Interviewer: The target is a glycoside hydrolase family 19 catalytic domain-containing protein from Pentapetalae.

Target sequence: MAVGRQPSAHDVFVGNWKPTKNDTLSKRIPGFGATMNVLYGDQVCGKDDSDSMNNIVSHYLYYLDLMGVGREEAGPHEVLSCSEQKSFNPSSSSASSS

Starting minibinder: SNFFKGFSPKLIIAFIFAFALFIPNVKEAKKFIKEHAKELKKKLPKVYKKLIKKLKKVKSKDDIDKLAYEVSLDVKKATN

All structures and binding effects here are computed, not measured.

Where does the binder variant Phe17Leu + Ile23Leu + Glu39Leu stand relative to the starting design, our reference?

Designer: Level in predicted binding, so the reference stays. Leu17 keeps phenylalanine's contact with target Tyr63, while Leu23 and Leu39 settle closer to target Tyr40 and His10. Binder Phe7, however, loses target Phe13.

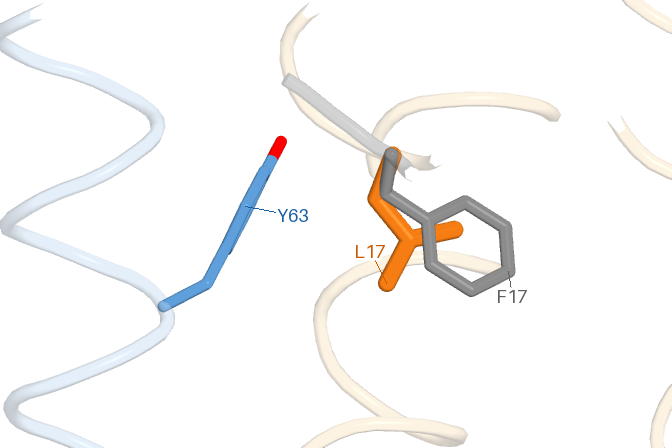
Phe17Leu beside target Tyr63, with the old side chain gray, the new orange and target residues blue. Each close-up shows one of several predicted models, with close polar atoms joined by dashes; only those that persist from model to model count as bonds in the text.

Interviewer: Does Ile13Leu + Ala14Met weaken the interaction?

Designer: Yes, the prediction is far worse, with no reliable placement of the binder. In its first helix, Ile13 lies against target Met67, and Ala14 against target Tyr60 and Leu64. Methionine may be too long for alanine's space, though either mutation could be responsible.

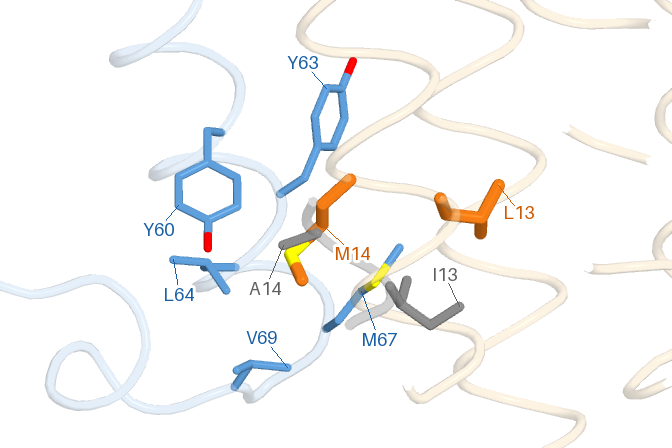
Ala14Met and Ile13Leu near target Tyr60, Leu64 and Met67.

Interviewer: Does Phe3Tyr + Ile23Phe reduce the binder's hold?

Designer: No, the predicted hold is firmer, and this becomes the reference. These loop residues explain little themselves: Tyr3 has no lasting target contact, and Phe23 only grazes target Tyr40, as isoleucine does. Elsewhere, binder Phe19 gains target Phe32 and Ile56, and binder Glu39 hydrogen-bonds to target His10, although binder Asp65 loses its bond to target Tyr63.

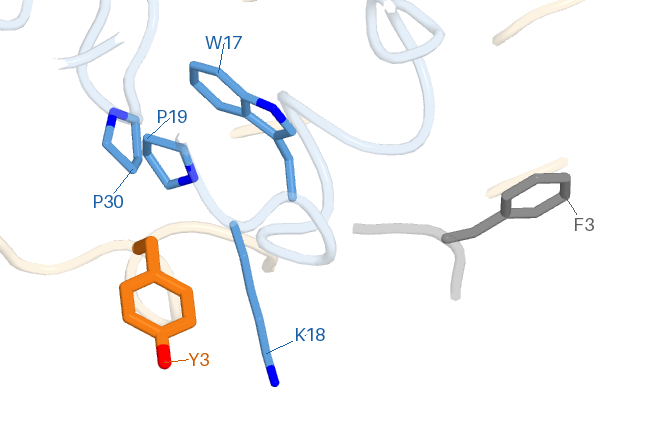
Phe3Tyr near target Trp17, Lys18, Pro19 and Pro30, with the old binder laid onto the new pose.

Interviewer: Would you expect Phe19Leu + Lys76Ala to help engagement?

Designer: No, predicted engagement is about the same, so neither is kept. Leu19 stays in the target's hydrophobic patch of Phe32, Met36, Leu39 and Tyr40, losing Ile56 but adding a backbone hydrogen bond to Tyr40. Ala76, in the fourth helix, still touches target Met67, so lysine's charge seems dispensable.

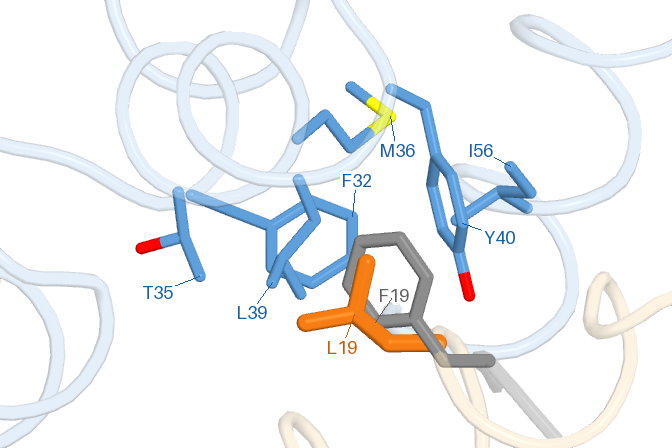
Phe19Leu among target Phe32, Met36, Leu39, Tyr40 and Ile56.

Interviewer: Where does Leu11Gln + Phe15Thr + Ser72Ala stand?

Designer: Ahead in predicted binding, and all three carry forward. Gln11 eases away from target Leu64. Thr15 keeps target Phe13 and Phe32 but releases Thr35 and Leu39, and Ala72 keeps target Met67 but releases Leu66. Binder Phe7 gains a backbone-to-backbone hydrogen bond with target Phe13. Perhaps less bulk at position 15 lets that loop settle, but no mutation is isolated.

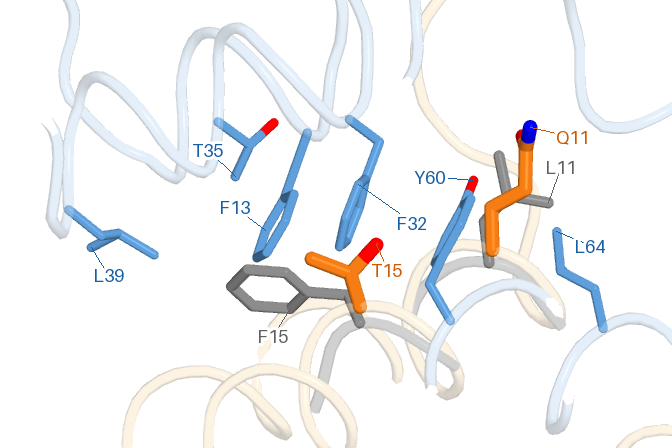
Phe15Thr and Leu11Gln near target Phe13, Phe32, Tyr60 and Leu64.

Interviewer: Does Phe19Leu + Phe22Val weaken the interaction?

Designer: No, it is essentially unaffected in the prediction, and the reference stands. Both smaller side chains reach less of the target, but Leu19 retains Phe32, Met36 and Tyr40, and Val22 retains Tyr40 and Ile56. Aromatic rings seem optional at these first-helix positions.

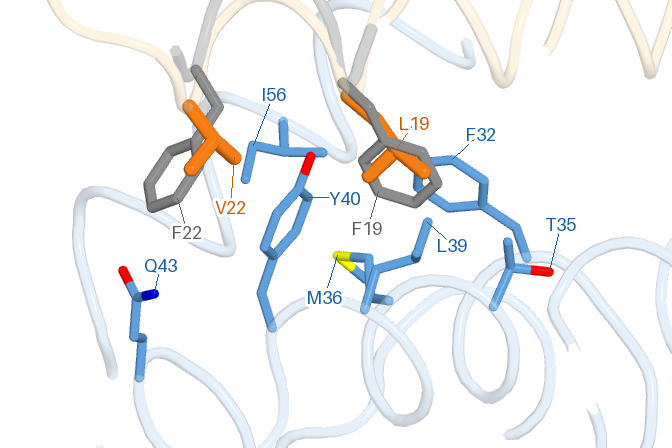
Phe19Leu and Phe22Val near target Phe32, Met36, Tyr40 and Ile56.

Interviewer: Does Phe7Glu + Ala14Leu reduce the hold?

Designer: Yes, the predicted hold drops sharply, and the binder finds no convincing position. Glutamate puts a charge where Phe7 meets target Phe13, Gly31 and Phe32, and leucine may crowd target Tyr60 and Leu64. Either could do harm, though enlarging Ala14 again accompanies a lost pose.

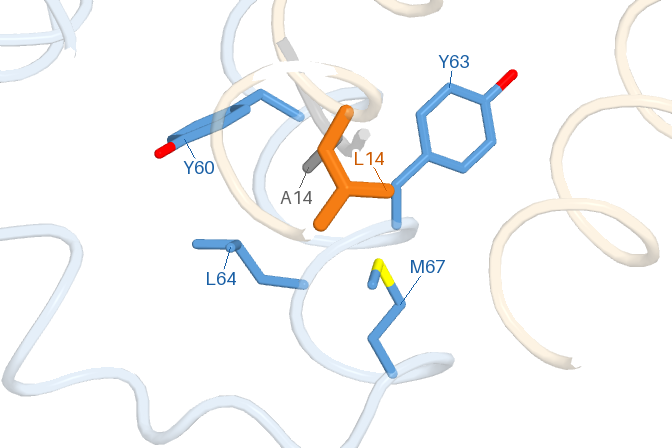
Ala14Leu near target Tyr60, Tyr63, Leu64 and Met67.

Interviewer: Should Ala18Arg + Ala68Asp help engagement?

Designer: No, it should hinder it greatly. Arg18 keeps alanine's target neighbours, Phe32, His59 and Tyr60, and adds Tyr63, which Asp68 also touches. Binder Phe17 loses Tyr63, and binder Phe19 loses target Ile56. Burying charges against this aromatic surface is probably costly.

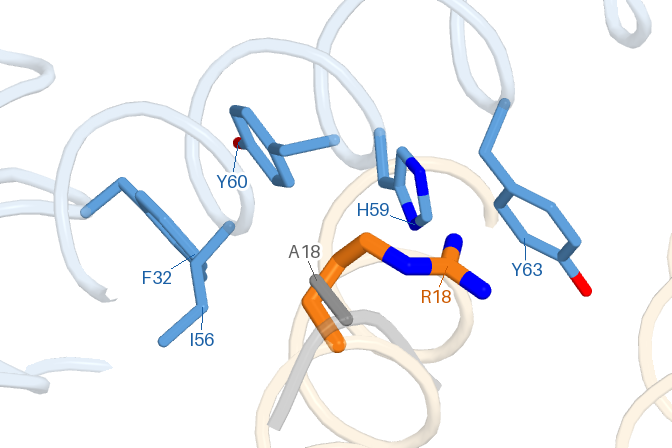
Ala18Arg among target Phe32, His59, Tyr60 and Tyr63.

Interviewer: How does Phe22Leu + Ala68Trp compare with the reference?

Designer: It is predicted to be ahead, and becomes the reference. Leu22 keeps target Tyr40 and Ile56 while giving up Gln43, Val44 and Ser52. Trp68, in the fourth helix, spans target Tyr63 and Met67, whereas alanine reaches only Tyr63. That added hydrophobic cover may help, but the pair shares the credit.

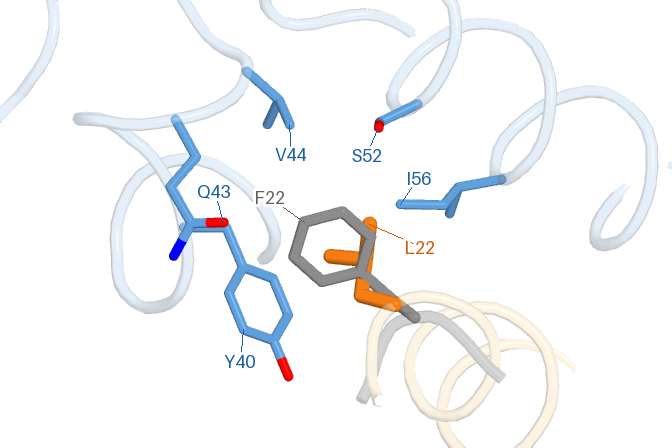
Phe22Leu near target Tyr40, Val44 and Ile56.

Interviewer: Does Gln11Asn + Leu22Met weaken the interaction?

Designer: Yes, it is predicted to weaken, so both are dropped. Asn11 gains a hydrogen bond to target Tyr60, and Met22 adds target Met36, while binder Phe7 loses target Phe32. The contacts give no clear reason for the decline.

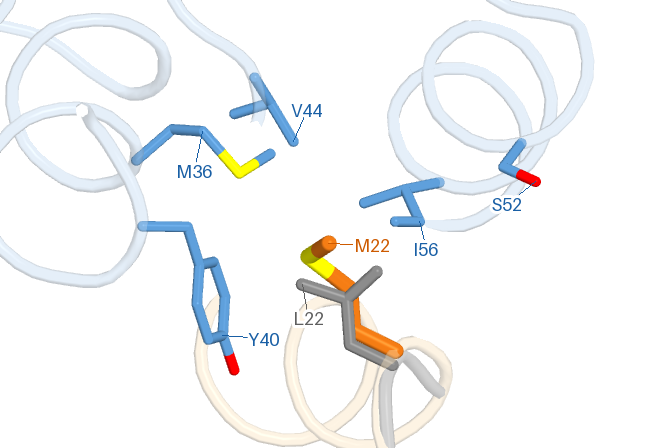
Leu22Met near target Met36, Tyr40 and Ile56.

Interviewer: Does Asp63Glu + Asp74Glu reduce the hold?

Designer: No, the modelled hold is about the same, and the reference stays. Both fourth-helix positions keep their charge and stay clear of the target.

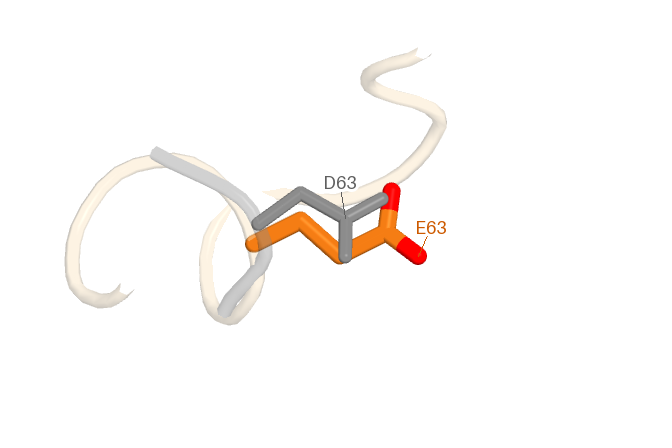
Asp63Glu, with no target residue close enough to draw.

Interviewer: Would you expect Lys56Glu + Trp68Ala to help?

Designer: No, it should hinder engagement. Ala68 keeps target Tyr63 but loses Met67, and binder Ala18 loses Tyr63. The missing ring may matter in this setting, though the charge reversal in the third helix could contribute despite making no steady contact.

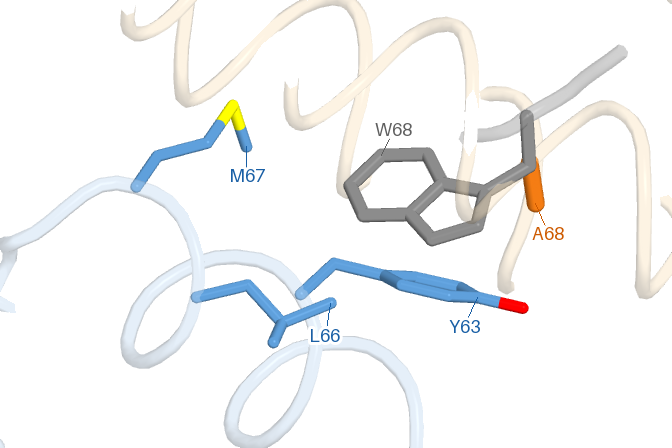
Trp68Ala beside target Tyr63, Leu66 and Met67.

Interviewer: Where does Phe17Leu + Phe19Leu + Lys76Arg stand?

Designer: Behind the reference in predicted binding. Leu17 and Arg76 retain target Tyr63 and Met67 respectively, while Leu19 trades target Thr35, Leu39 and Ile56 for Tyr40. Binder Trp68 also slips off Met67. Both leucines appear in earlier neutral variants, so the cause is unclear.

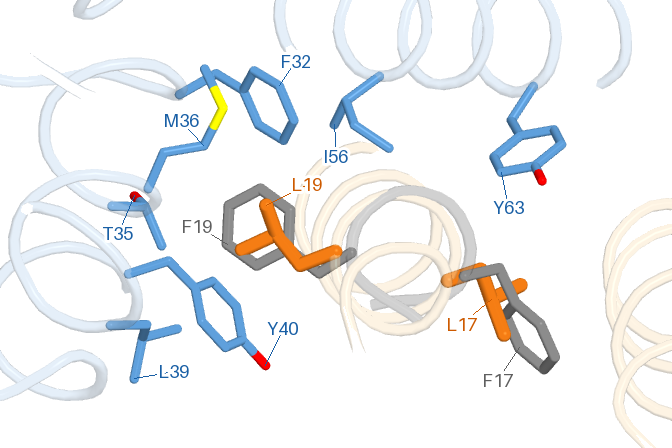
Phe19Leu and Phe17Leu near target Phe32, Met36, Tyr40 and Tyr63.

Interviewer: Does Leu22Phe + Glu39Phe + Ala72Gly weaken the interaction?

Designer: Yes, severely, by prediction. Phe22 regains target Val44 and Ser52, but Phe39, in the second helix, loses glutamate's hydrogen bond to target His10 and its contact with Phe13. Gly72 hardly reaches target Met67, and glycine may also loosen its helix.

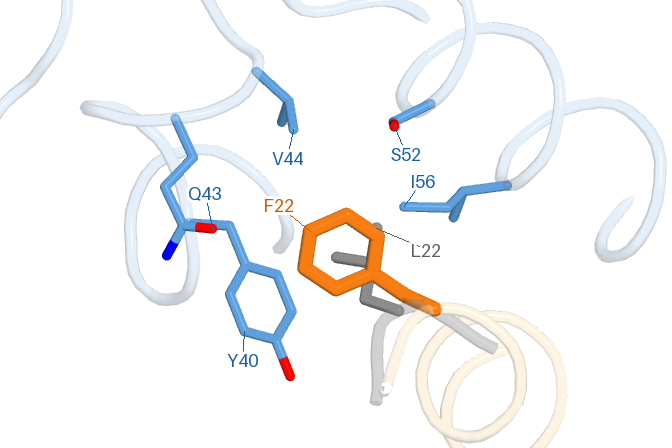
Leu22Phe near target Tyr40, Val44, Ser52 and Ile56.

Interviewer: Does Lys5Arg + Ile12Glu + Phe17His reduce the hold?

Designer: Yes, the predicted hold is greatly reduced. Arg5 remains peripheral. Glu12 and His17 still meet target Phe13 and Tyr63 respectively, but polar groups probably suit those rings less than hydrophobic ones do. Binder Ala18 also loses target Tyr60 and Tyr63.

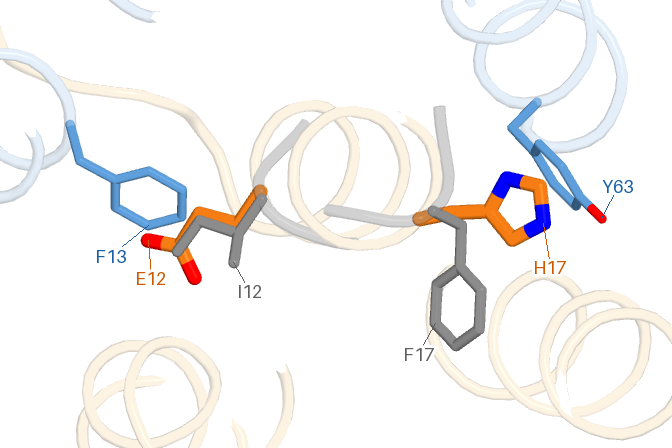
Phe17His and Ile12Glu beside target Tyr63 and Phe13.

Interviewer: Should Phe4His + Thr15Met + Ala18Val help engagement?

Designer: No, it is expected to hinder it. His4 loses phenylalanine's contacts with target Gly15, Pro30 and Gly31. Met15 extends to target Thr35 and Tyr60, but Val18 loses target Phe32. Extra bulk may push the first helix out of its seat.

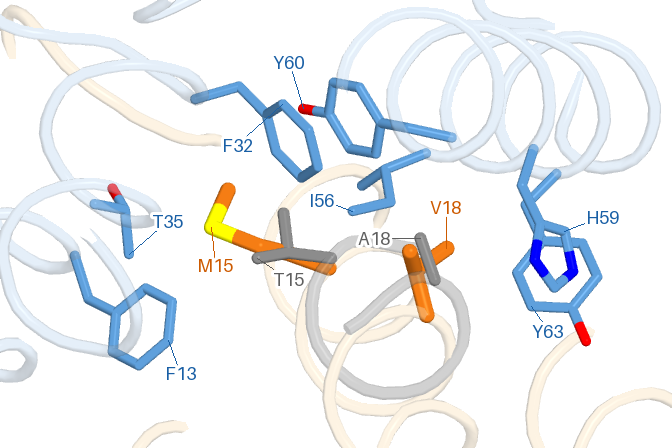
Ala18Val and Thr15Met near target Phe13, Phe32, His59 and Tyr60.

Interviewer: How does Thr15Trp + His36Ile + Lys76Leu compare?

Designer: It falls far behind in predicted binding. Trp15 adds target Thr35 and Tyr60, Ile36 moves from target Leu39 to His10 and Phe13, and Leu76 keeps target Met67. Binder Phe7 loses its backbone bond to target Phe13, possibly displaced by tryptophan's bulk.

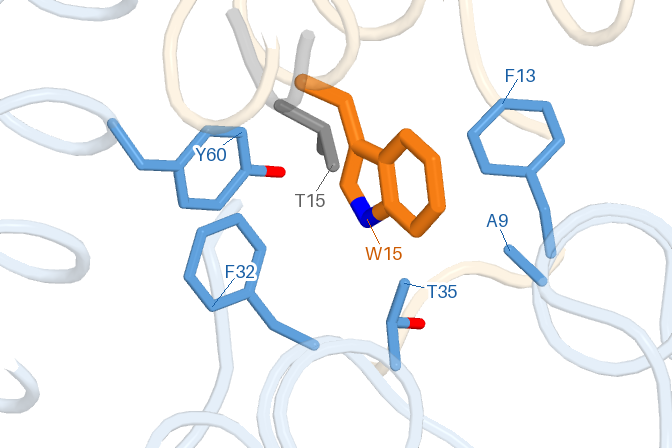
Thr15Trp among target Phe13, Phe32, Thr35 and Tyr60.

Interviewer: Does Phe19Pro + Trp68Ala + Lys76Ala weaken the interaction?

Designer: No, the predicted interaction tightens, giving a new reference. Pro19 gives up target Phe32, Thr35 and Leu39, keeps Met36 and Ile56, and adds Tyr40. Ala68 loses target Met67, but Ala76 keeps it and binder Ile13 regains it. Both alanine mutations appear earlier without a gain, which points tentatively to proline, perhaps through reshaping the first helix.

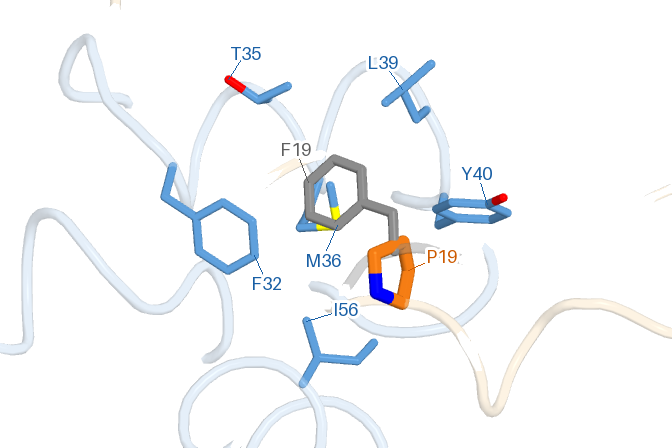
Phe19Pro near target Met36, Tyr40 and Ile56.

Interviewer: Does Tyr3Phe + Pro19Leu reduce the hold?

Designer: Yes, the predicted hold is much weaker, so the reference remains. Position 3 has no stable contact either way. Leu19 gains target Phe32 but loses Tyr40 and Ile56, and binder Leu22 loses target Val44. Since leucine can replace phenylalanine in earlier variants, this may reflect losing proline's geometry, though Tyr3Phe cannot be excluded.

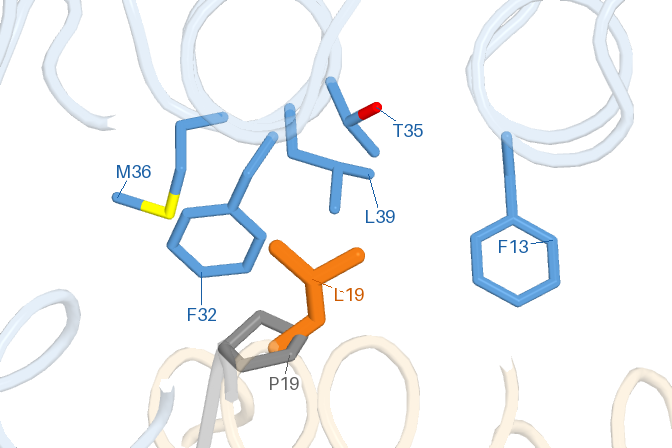
Pro19Leu near target Phe32, Met36 and Leu39, with the old binder laid onto the new pose.

Interviewer: Which design is best overall?

Designer: The one carrying Phe3Tyr + Leu11Gln + Phe15Thr + Phe19Pro + Phe22Leu + Ile23Phe + Ser72Ala + Lys76Ala. Its predicted binding is far better than the start's, with a confidently modelled interface.

Final sequence: SNYFKGFSPKQIIATIFAPALLFPNVKEAKKFIKEHAKELKKKLPKVYKKLIKKLKKVKSKDDIDKLAYEVALDVAKATN

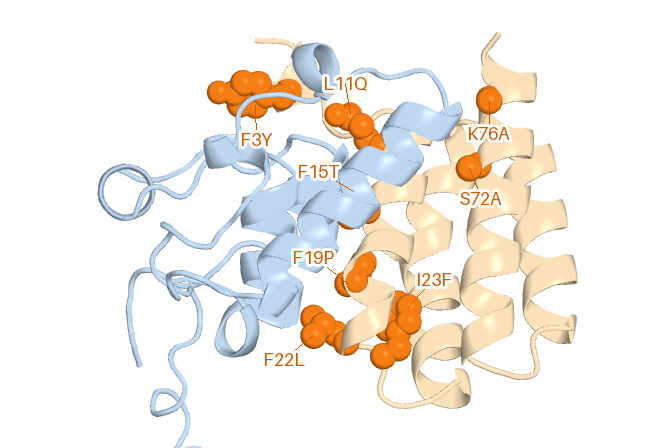
The final complex, target pale blue and binder pale orange, with side chains that differ from the start as orange spheres.

Interviewer: What does this target want from a binder?

Designer: The predictions favor a largely hydrophobic first helix with small residues at its closest approach: Ala14 against target Tyr60 and Leu64, Thr15 against Phe13 and Phe32, and Ala18 against His59 and Tyr60. Binder Pro19 and Leu22 cover target Tyr40 and Ile56, while hydrophobic residues at binder positions 12 and 17 meet target Phe13 and Tyr63.

Around that core, they favor binder Phe7 with its backbone bond to target Phe13, and binder Glu39 bonded to target His10. In the fourth helix, alanines at 68, 72 and 76 suffice against target Tyr63, Leu66 and Met67.

They disfavor enlarging binder positions 14, 15 or 18, placing charges against the target's aromatic rings, and swapping Pro19 for leucine. These lessons are inferred from combined mutations, and extra contacts alone do not ensure better predicted binding.